The binding site on YchF, a bacterial ribosome-binding ATPase, posed a problem of mixed chemistry. Aromatic and aliphatic side chains from a sheet and a neighbouring helix lay among acidic and basic residues, close to exposed backbone groups. A binder had to cover the greasy parts without stranding the polar groups, which give up their hydrogen bonds to water when they are buried. All structures and binding effects described here were computed, and none was measured.

Target sequence: MFLKEFLLEKSSLDLLILHSFYLLDLATFFTVGKKEVRSWTFRKNTPAIECSGIIHSDFKKKFIRVEIISFDDFVQAGSEKVVKENGKMRLEGKDYLIKDGEICHFRIGN

Starting minibinder, 75 residues: DDYRIVSARRALLGDAQREYMLLHADARDPNGRIVPRYNAAAIRDDGRPINITAETPLDRLDEGKEEFLAAVRAQ

This is the structural model for those sequences.
């Protein structure tokens, strides 16, 4: 929507600036589970419940909580054990805005 | 739980020197044997995501990690 409106009236330089701004608005979160380790692309400032819907549409409907480790907190700690000992493993609700690099375990209902 | 995050790091890789977030986790199969899993994540200059996943056969643990890194560098 935003790009369409600008494309009707803007020069090539303006389109390049707009495209660059769009790319800066993207981020990545991770899921880790028994079956896979995977990354997911999302727009910054997206609530956890909406991010769960990127994984599977049913997750949004059945969202309970999300367990989170920041990517850089894990890099600094070196292990999940140390992340926990430092109080850096968090439990967040549906309205929490997922940050770039966060390692997420979504708790989903039945 | 059936998995454990083993390591995370940021690295510049490949001819493009693109920054990746690299994640390694170990899962356990039903017999309790370790199955290493790797993921690399980045976003290209045009906004398309890069998501590379790999798991290592148990008899090739050292080679599996190097094959994963080679695939990341080729992006």

The binder began with four strands at the interface. On the first, Y3, I5 and A8 covered a run of target residues including V32, F74 and F71, while R10 paired with target D72. On the second, binder M21 and L23 lay against target F30. From the third and fourth, binder R37, N39 and N51 made hydrogen bonds along the target stretch from K34 to S39. Each candidate was made from the best design so far and compared with it, and every change was in the binder.

## Candidate 1: I5N+D46N

I5N+D46N was predicted to be very harmful. Binder I5 had rested against target V32, F74, E80 and I103, with a hydrogen bond to E80 involving the backbone, while loop residue D46 only grazed target H19 and L23. The candidate could not be placed reliably on the target, so its new contacts were unknown. A polar amide would be a poor substitute for isoleucine in such oily surroundings, but either change could have been responsible. Neither was kept.

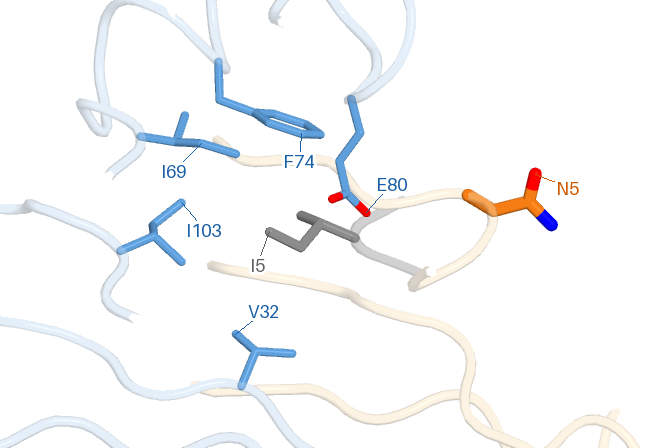
I5N is overlaid on the earlier pose near target V32, F74, E80 and I103, with the old side chain gray, the new one orange and target residues blue. Dashes in these pictures mark polar contacts in a single prediction; only those that persist from model to model count as bonds in the text.

## Candidate 2: N39R

The single change N39R was also predicted to be very harmful. On the third strand, binder N39 had fitted against target V37 and R38 and formed hydrogen bonds to S39 and the backbone of V37. With arginine there, no dependable binding arrangement emerged. The longer side chain may have lacked room, and its positive charge may have been repelled by target R38. Asparagine stayed.

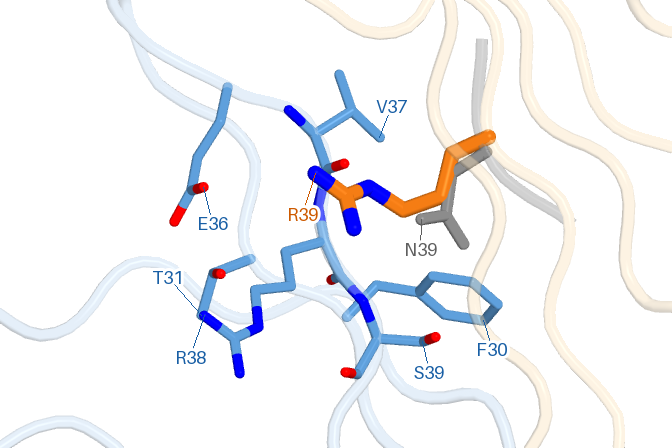
N39R is superimposed on the earlier pose beside target V37, R38 and S39.

## Candidate 3: R10H+P49I

Together, R10H+P49I were predicted to be severely harmful. Binder R10 had leaned on target F71 and formed a salt bridge with D72, whereas P49, on the fourth strand, barely reached target T41. The modelling left the new complex uncertain. Histidine is shorter than arginine and mostly uncharged at neutral pH, so it would replace that salt bridge poorly. Removing proline could also have loosened the local backbone. The two effects could not be separated, and both changes were dropped.

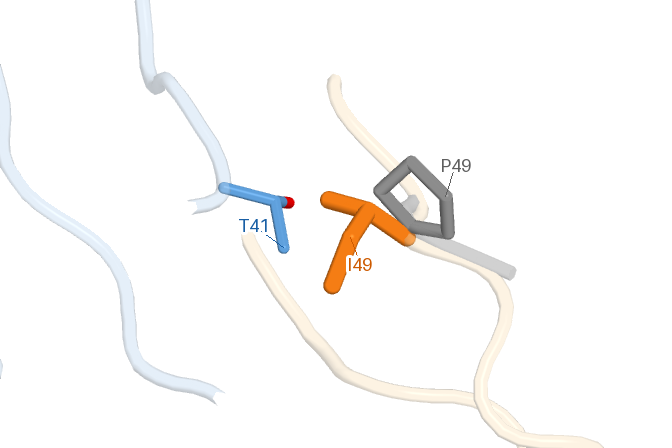
P49I is shown on the earlier pose with target T41.

## Candidate 4: D46I

D46I, made alone, was predicted to be very harmful. The aspartate had only brushed target H19 and L23, yet the isoleucine version had no convincing position on the target. So little contact did not explain so large an effect. Aspartate often stabilizes turns by accepting hydrogen bonds from nearby backbone, so the cause may have lain within the binder. This result also left open that D46N had contributed in candidate 1. D46 was retained.

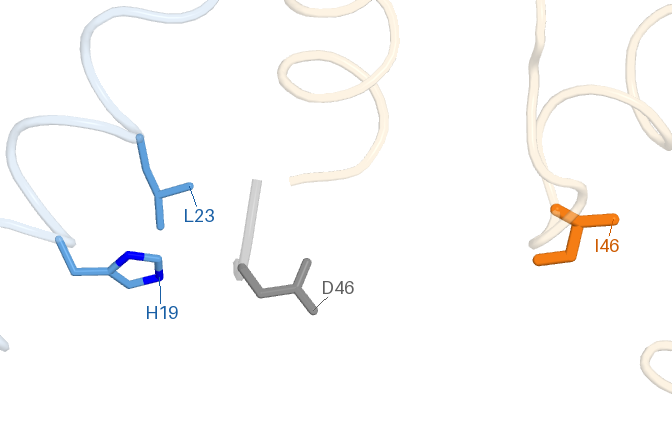
D46I is laid over the earlier pose near target H19 and L23.

## Candidate 5: Q17G+Y38L

The pair Q17G+Y38L was predicted to be helpful. Neither position, 17 in a loop or 38 on the third strand, had a consistent contact with the target before or after. The only difference at the interface was the loss of the hydrogen bond from binder N39 to target S39, so the contacts did not account for the gain. Glycine may have eased a turn, or leucine may have suited the binder's own packing. Both were carried forward in the new best design so far.

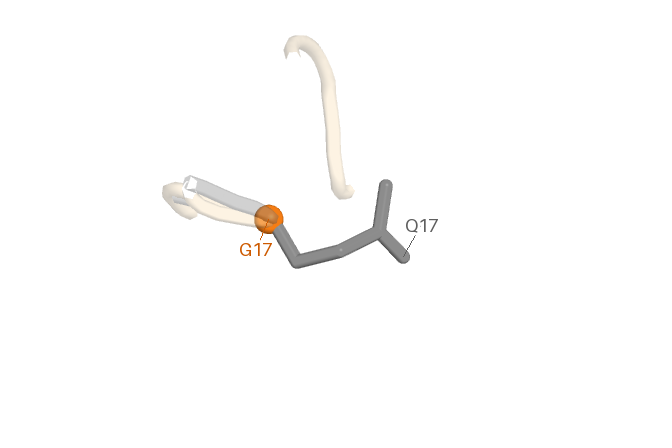
Q17G is shown with no target residue close enough to draw.

## Candidate 6: M21R

M21R was predicted to be helpful. On the second strand, methionine had touched target T28, F30, F71 and G101. Arginine gave up T28 and G101 but stayed against both phenylalanines and added a salt bridge to target D100. It probably suited this spot because its hydrocarbon stem could lie along the rings while its charged tip reached the acid beyond them.

Elsewhere, binder Y3 gained contact with target H105, and binder L23 with target I103. Binder R10 left target F71, and binder N39 lost its hydrogen bond to the target V37 backbone. The change joined the best design so far.

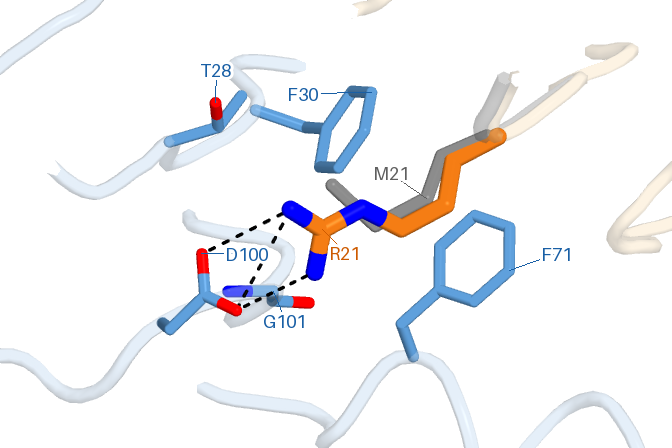
M21R is shown among target T28, F30, F71, D100 and G101.

## Candidate 7: N51A

For N51A, the predicted effect was strongly harmful. Binder N51, on the fourth strand, had made hydrogen bonds to target S39, including its backbone. Alanine merely skimmed target F6, L7, L8 and S39, and the binder shifted. Binder N39 regained a hydrogen bond to target S39 but lost contact with V37, and binder P49 settled against target T41. These adjustments apparently did not make up for removing an amide that had helped position the binder, and N51 was kept.

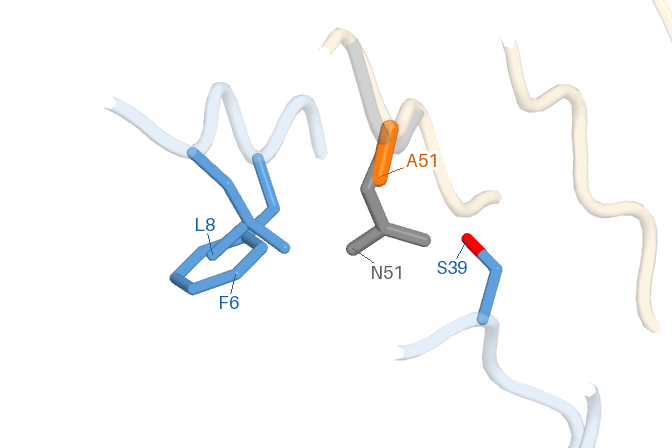
N51A is shown near target F6, L8 and S39, with the old binder laid onto the new pose.

## Candidate 8: L22V

Although chemically modest, L22V was predicted to be plainly harmful. Both leucine and valine at this second-strand position hardly touched target F71. Next door, however, binder L23 lost its contact with target I103. Adjacent side chains on a strand point to opposite faces, so the smaller valine may have altered the support behind the binding surface. The change was discarded.

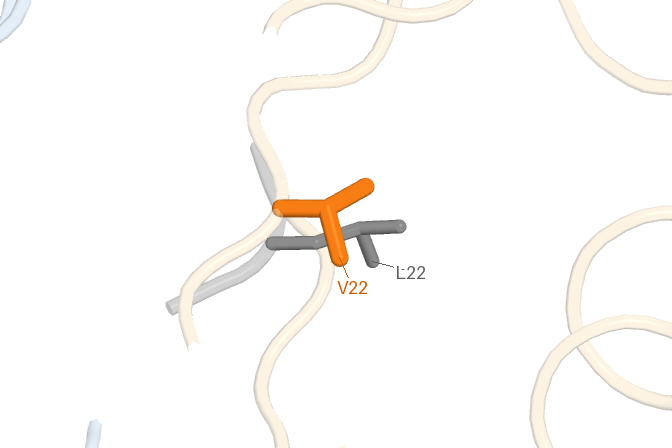
L22V appears without target residues, none being near enough to draw.

## Candidate 9: L12Q+I52V

L12Q+I52V was predicted to be harmless, with no clear benefit. Position 12 on the first strand and position 52 on the fourth made no lasting contact with the target in either design. The binder seemed to tolerate a more polar residue at one and a slightly smaller one at the other. The best design so far remained unchanged.

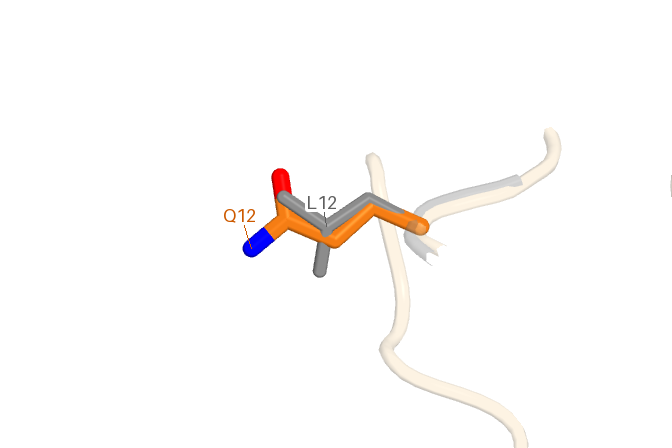
L12Q is shown, with the target too distant to be drawn.

## Candidate 10: A41I+D45S

A41I+D45S was predicted to be very harmful. Binder A41, on the third strand, had sat against target F30, and loop residue D45 had only fleeting contact with target H19 and L23. No trustworthy complex was obtained. Isoleucine may have been too bulky for the space beside the ring, or serine may have weakened the loop that also held D46. Neither change was tested alone, and neither was adopted.

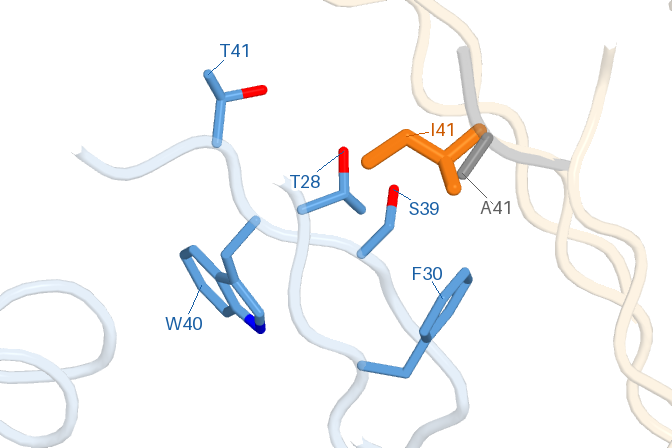
A41I is overlaid on the earlier pose near target T28, F30 and S39.

## Candidate 11: R9F+R21V

The combination R9F+R21V was predicted to be highly harmful. Binder R9, on the first strand, had been at the margin of target F71 and V75, while R21 had covered F30 and F71 and paired with D100. The candidate's placement was too uncertain to give new contacts. Valine lacks both the reach that methionine and arginine share and the charge needed for the salt bridge, which offered a likely explanation. The new phenylalanine could have contributed too, and both arginines stayed.

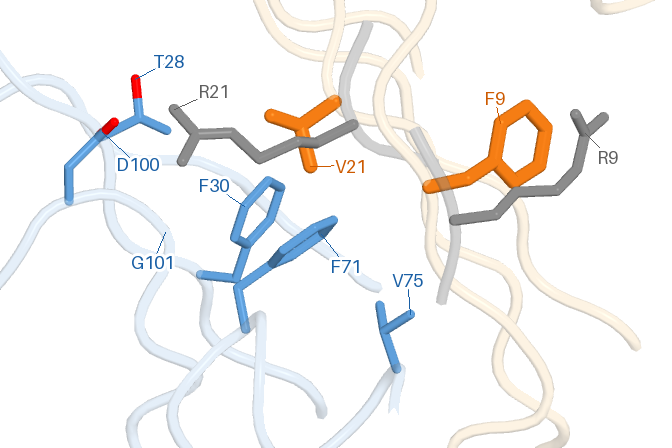
R9F+R21V is shown with target F30, F71, V75 and D100.

## Candidate 12: A8P+N51Q

A8P+N51Q was likewise predicted to be very harmful. Proline kept alanine's contacts with target F71 and F74 and added V75. Glutamine preserved the hydrogen bonds to target S39 and also touched F6 and R38. Further gains linked binder R21 to target G101, binder N39 to the target V37 backbone, and binder P49 to target L8.

However, binder Y3, I5 and L23 lost their packing against target H105, E80 and I103, respectively. Proline has no backbone NH and may have distorted the first strand, or the longer glutamine may have nudged the binder out of place. Extra contacts at the changed positions had not secured a better prediction, and the pair was rejected.

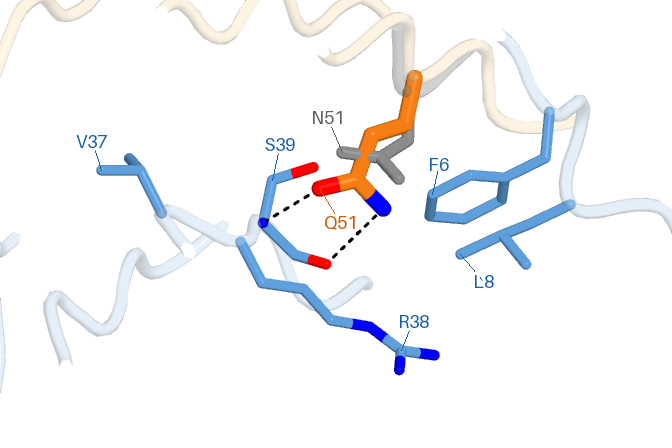
N51Q is shown near target F6, R38 and S39, with the old binder superimposed on the new pose.

## Candidate 13: L58D

L58D was predicted to be harmless and about neutral. This loop position had no steady contact with the target as either leucine or aspartate, which probably explained why a new charge mattered so little. It was not carried forward.

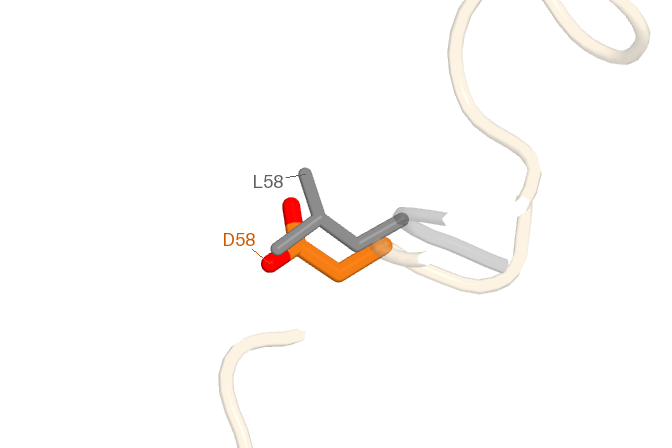
L58D is pictured with no target residue within drawing range.

## Candidate 14: R37Q

The prediction for R37Q was harmless, with no real gain. On the third strand, binder R37 had made a hydrogen bond to the target K34 backbone and lain along K35, E36 and V37. Glutamine kept only E36 and V37, and the binder moved, costing N51 its hydrogen bond to the target S39 backbone. Meanwhile, binder N39 gained contact with target F30 and a hydrogen bond to S39, and binder P49 met target T41. Gains and losses appeared to balance, so R37 remained.

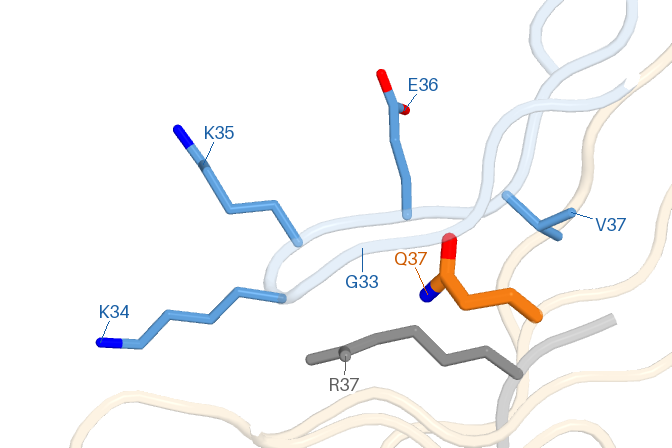
R37Q is shown alongside target K34, K35, E36 and V37.

## Candidate 15: A25V+I52V

A25V+I52V was predicted to be helpful. On the second strand, binder A25 had scarcely reached target V37, whereas valine packed against it. Position 52 still had no steady target contact. Binder L23 also gained target F71, while binder I5 lost target V32. Valine favors strands and probably filled a small hydrophobic gap. Because I52V had brought no gain alongside L12Q, A25V was the likelier source of the benefit, though it was never tested alone. Both changes entered the best design so far.

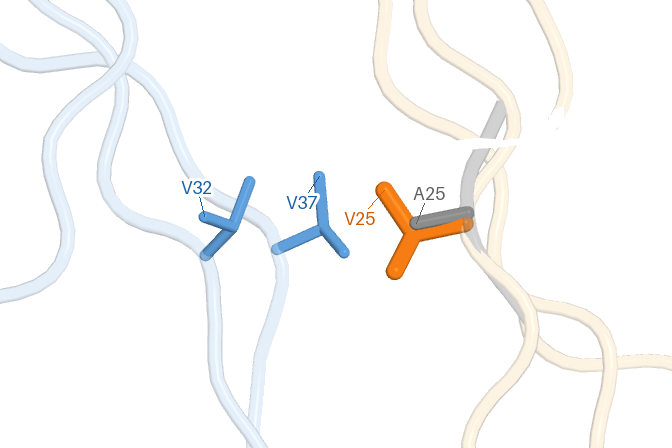
A25V is shown next to target V32 and V37.

## Candidate 16: D2E+Y3L

D2E+Y3L was predicted to be clearly harmful. Binder D2, in the opening loop, had touched target K34, but glutamate found no stable partner. At the start of the first strand, leucine kept tyrosine's contacts with target V32 and G33 and added K34, but lost H105. Binder I5 regained target I103. The tyrosine ring may have spanned this patch better, although the change at position 2 could equally have mattered. Neither was kept.

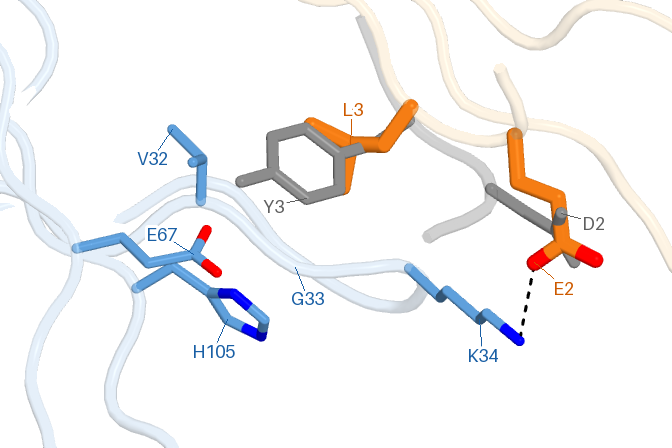
D2E+Y3L is shown with target V32, G33, K34 and H105.

## The resulting design

The overall best was candidate 15, carrying Q17G+M21R+A25V+Y38L+I52V. It was predicted to be far better than the starting design, and its interface was modelled with confidence.

Final sequence: DDYRIVSARRALLGDAGREYRLLHVDARDPNGRIVPRLNAAAIRDDGRPINVTAETPLDRLDEGKEEFLAAVRAQ

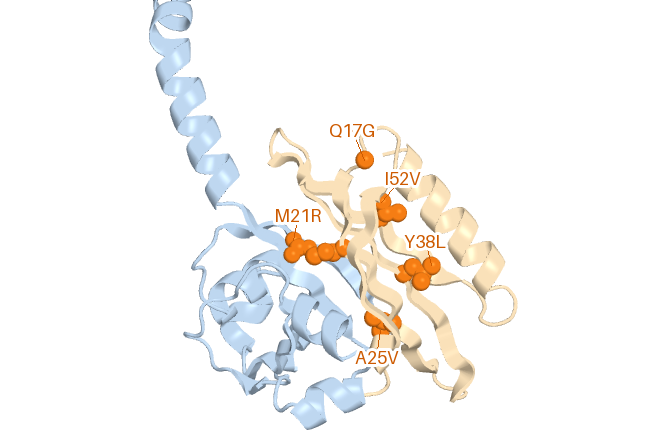
The whole final complex is shown with the target pale blue, the binder pale orange and the side chains that differ from the start as orange spheres.

## What this target wants from a binder

The predictions favored hydrophobic cover over target F30, V37, F71, F74 and I103. Binder I5, A8, L23, V25 and A41 supplied it, with small side chains at 8 and 41, while the ring of Y3 spanned target V32, G33 and H105. Around that patch, they favored a long, positive side chain at binder 21, crossing the phenylalanines to reach target D100. Binder R10 provided a similar pairing with target D72. Near target V37 to S39, the preferred residues were the short amides of binder N39 and N51, whereas binder 37 accepted glutamine as well as arginine.

The clearest changes to avoid, each predicted to be harmful alone, were arginine at binder 39, alanine at 51, isoleucine at 46 and valine at 22. Evidence from paired changes also cautioned, less firmly, against a polar residue at 5, proline at 8, bulk at 41, shorter side chains at 10 and 21, and loss of the ring at 3. Finally, the predictions favored preserving binder L22 and D46 even though they hardly touched the target, perhaps because they held the binding surface in shape.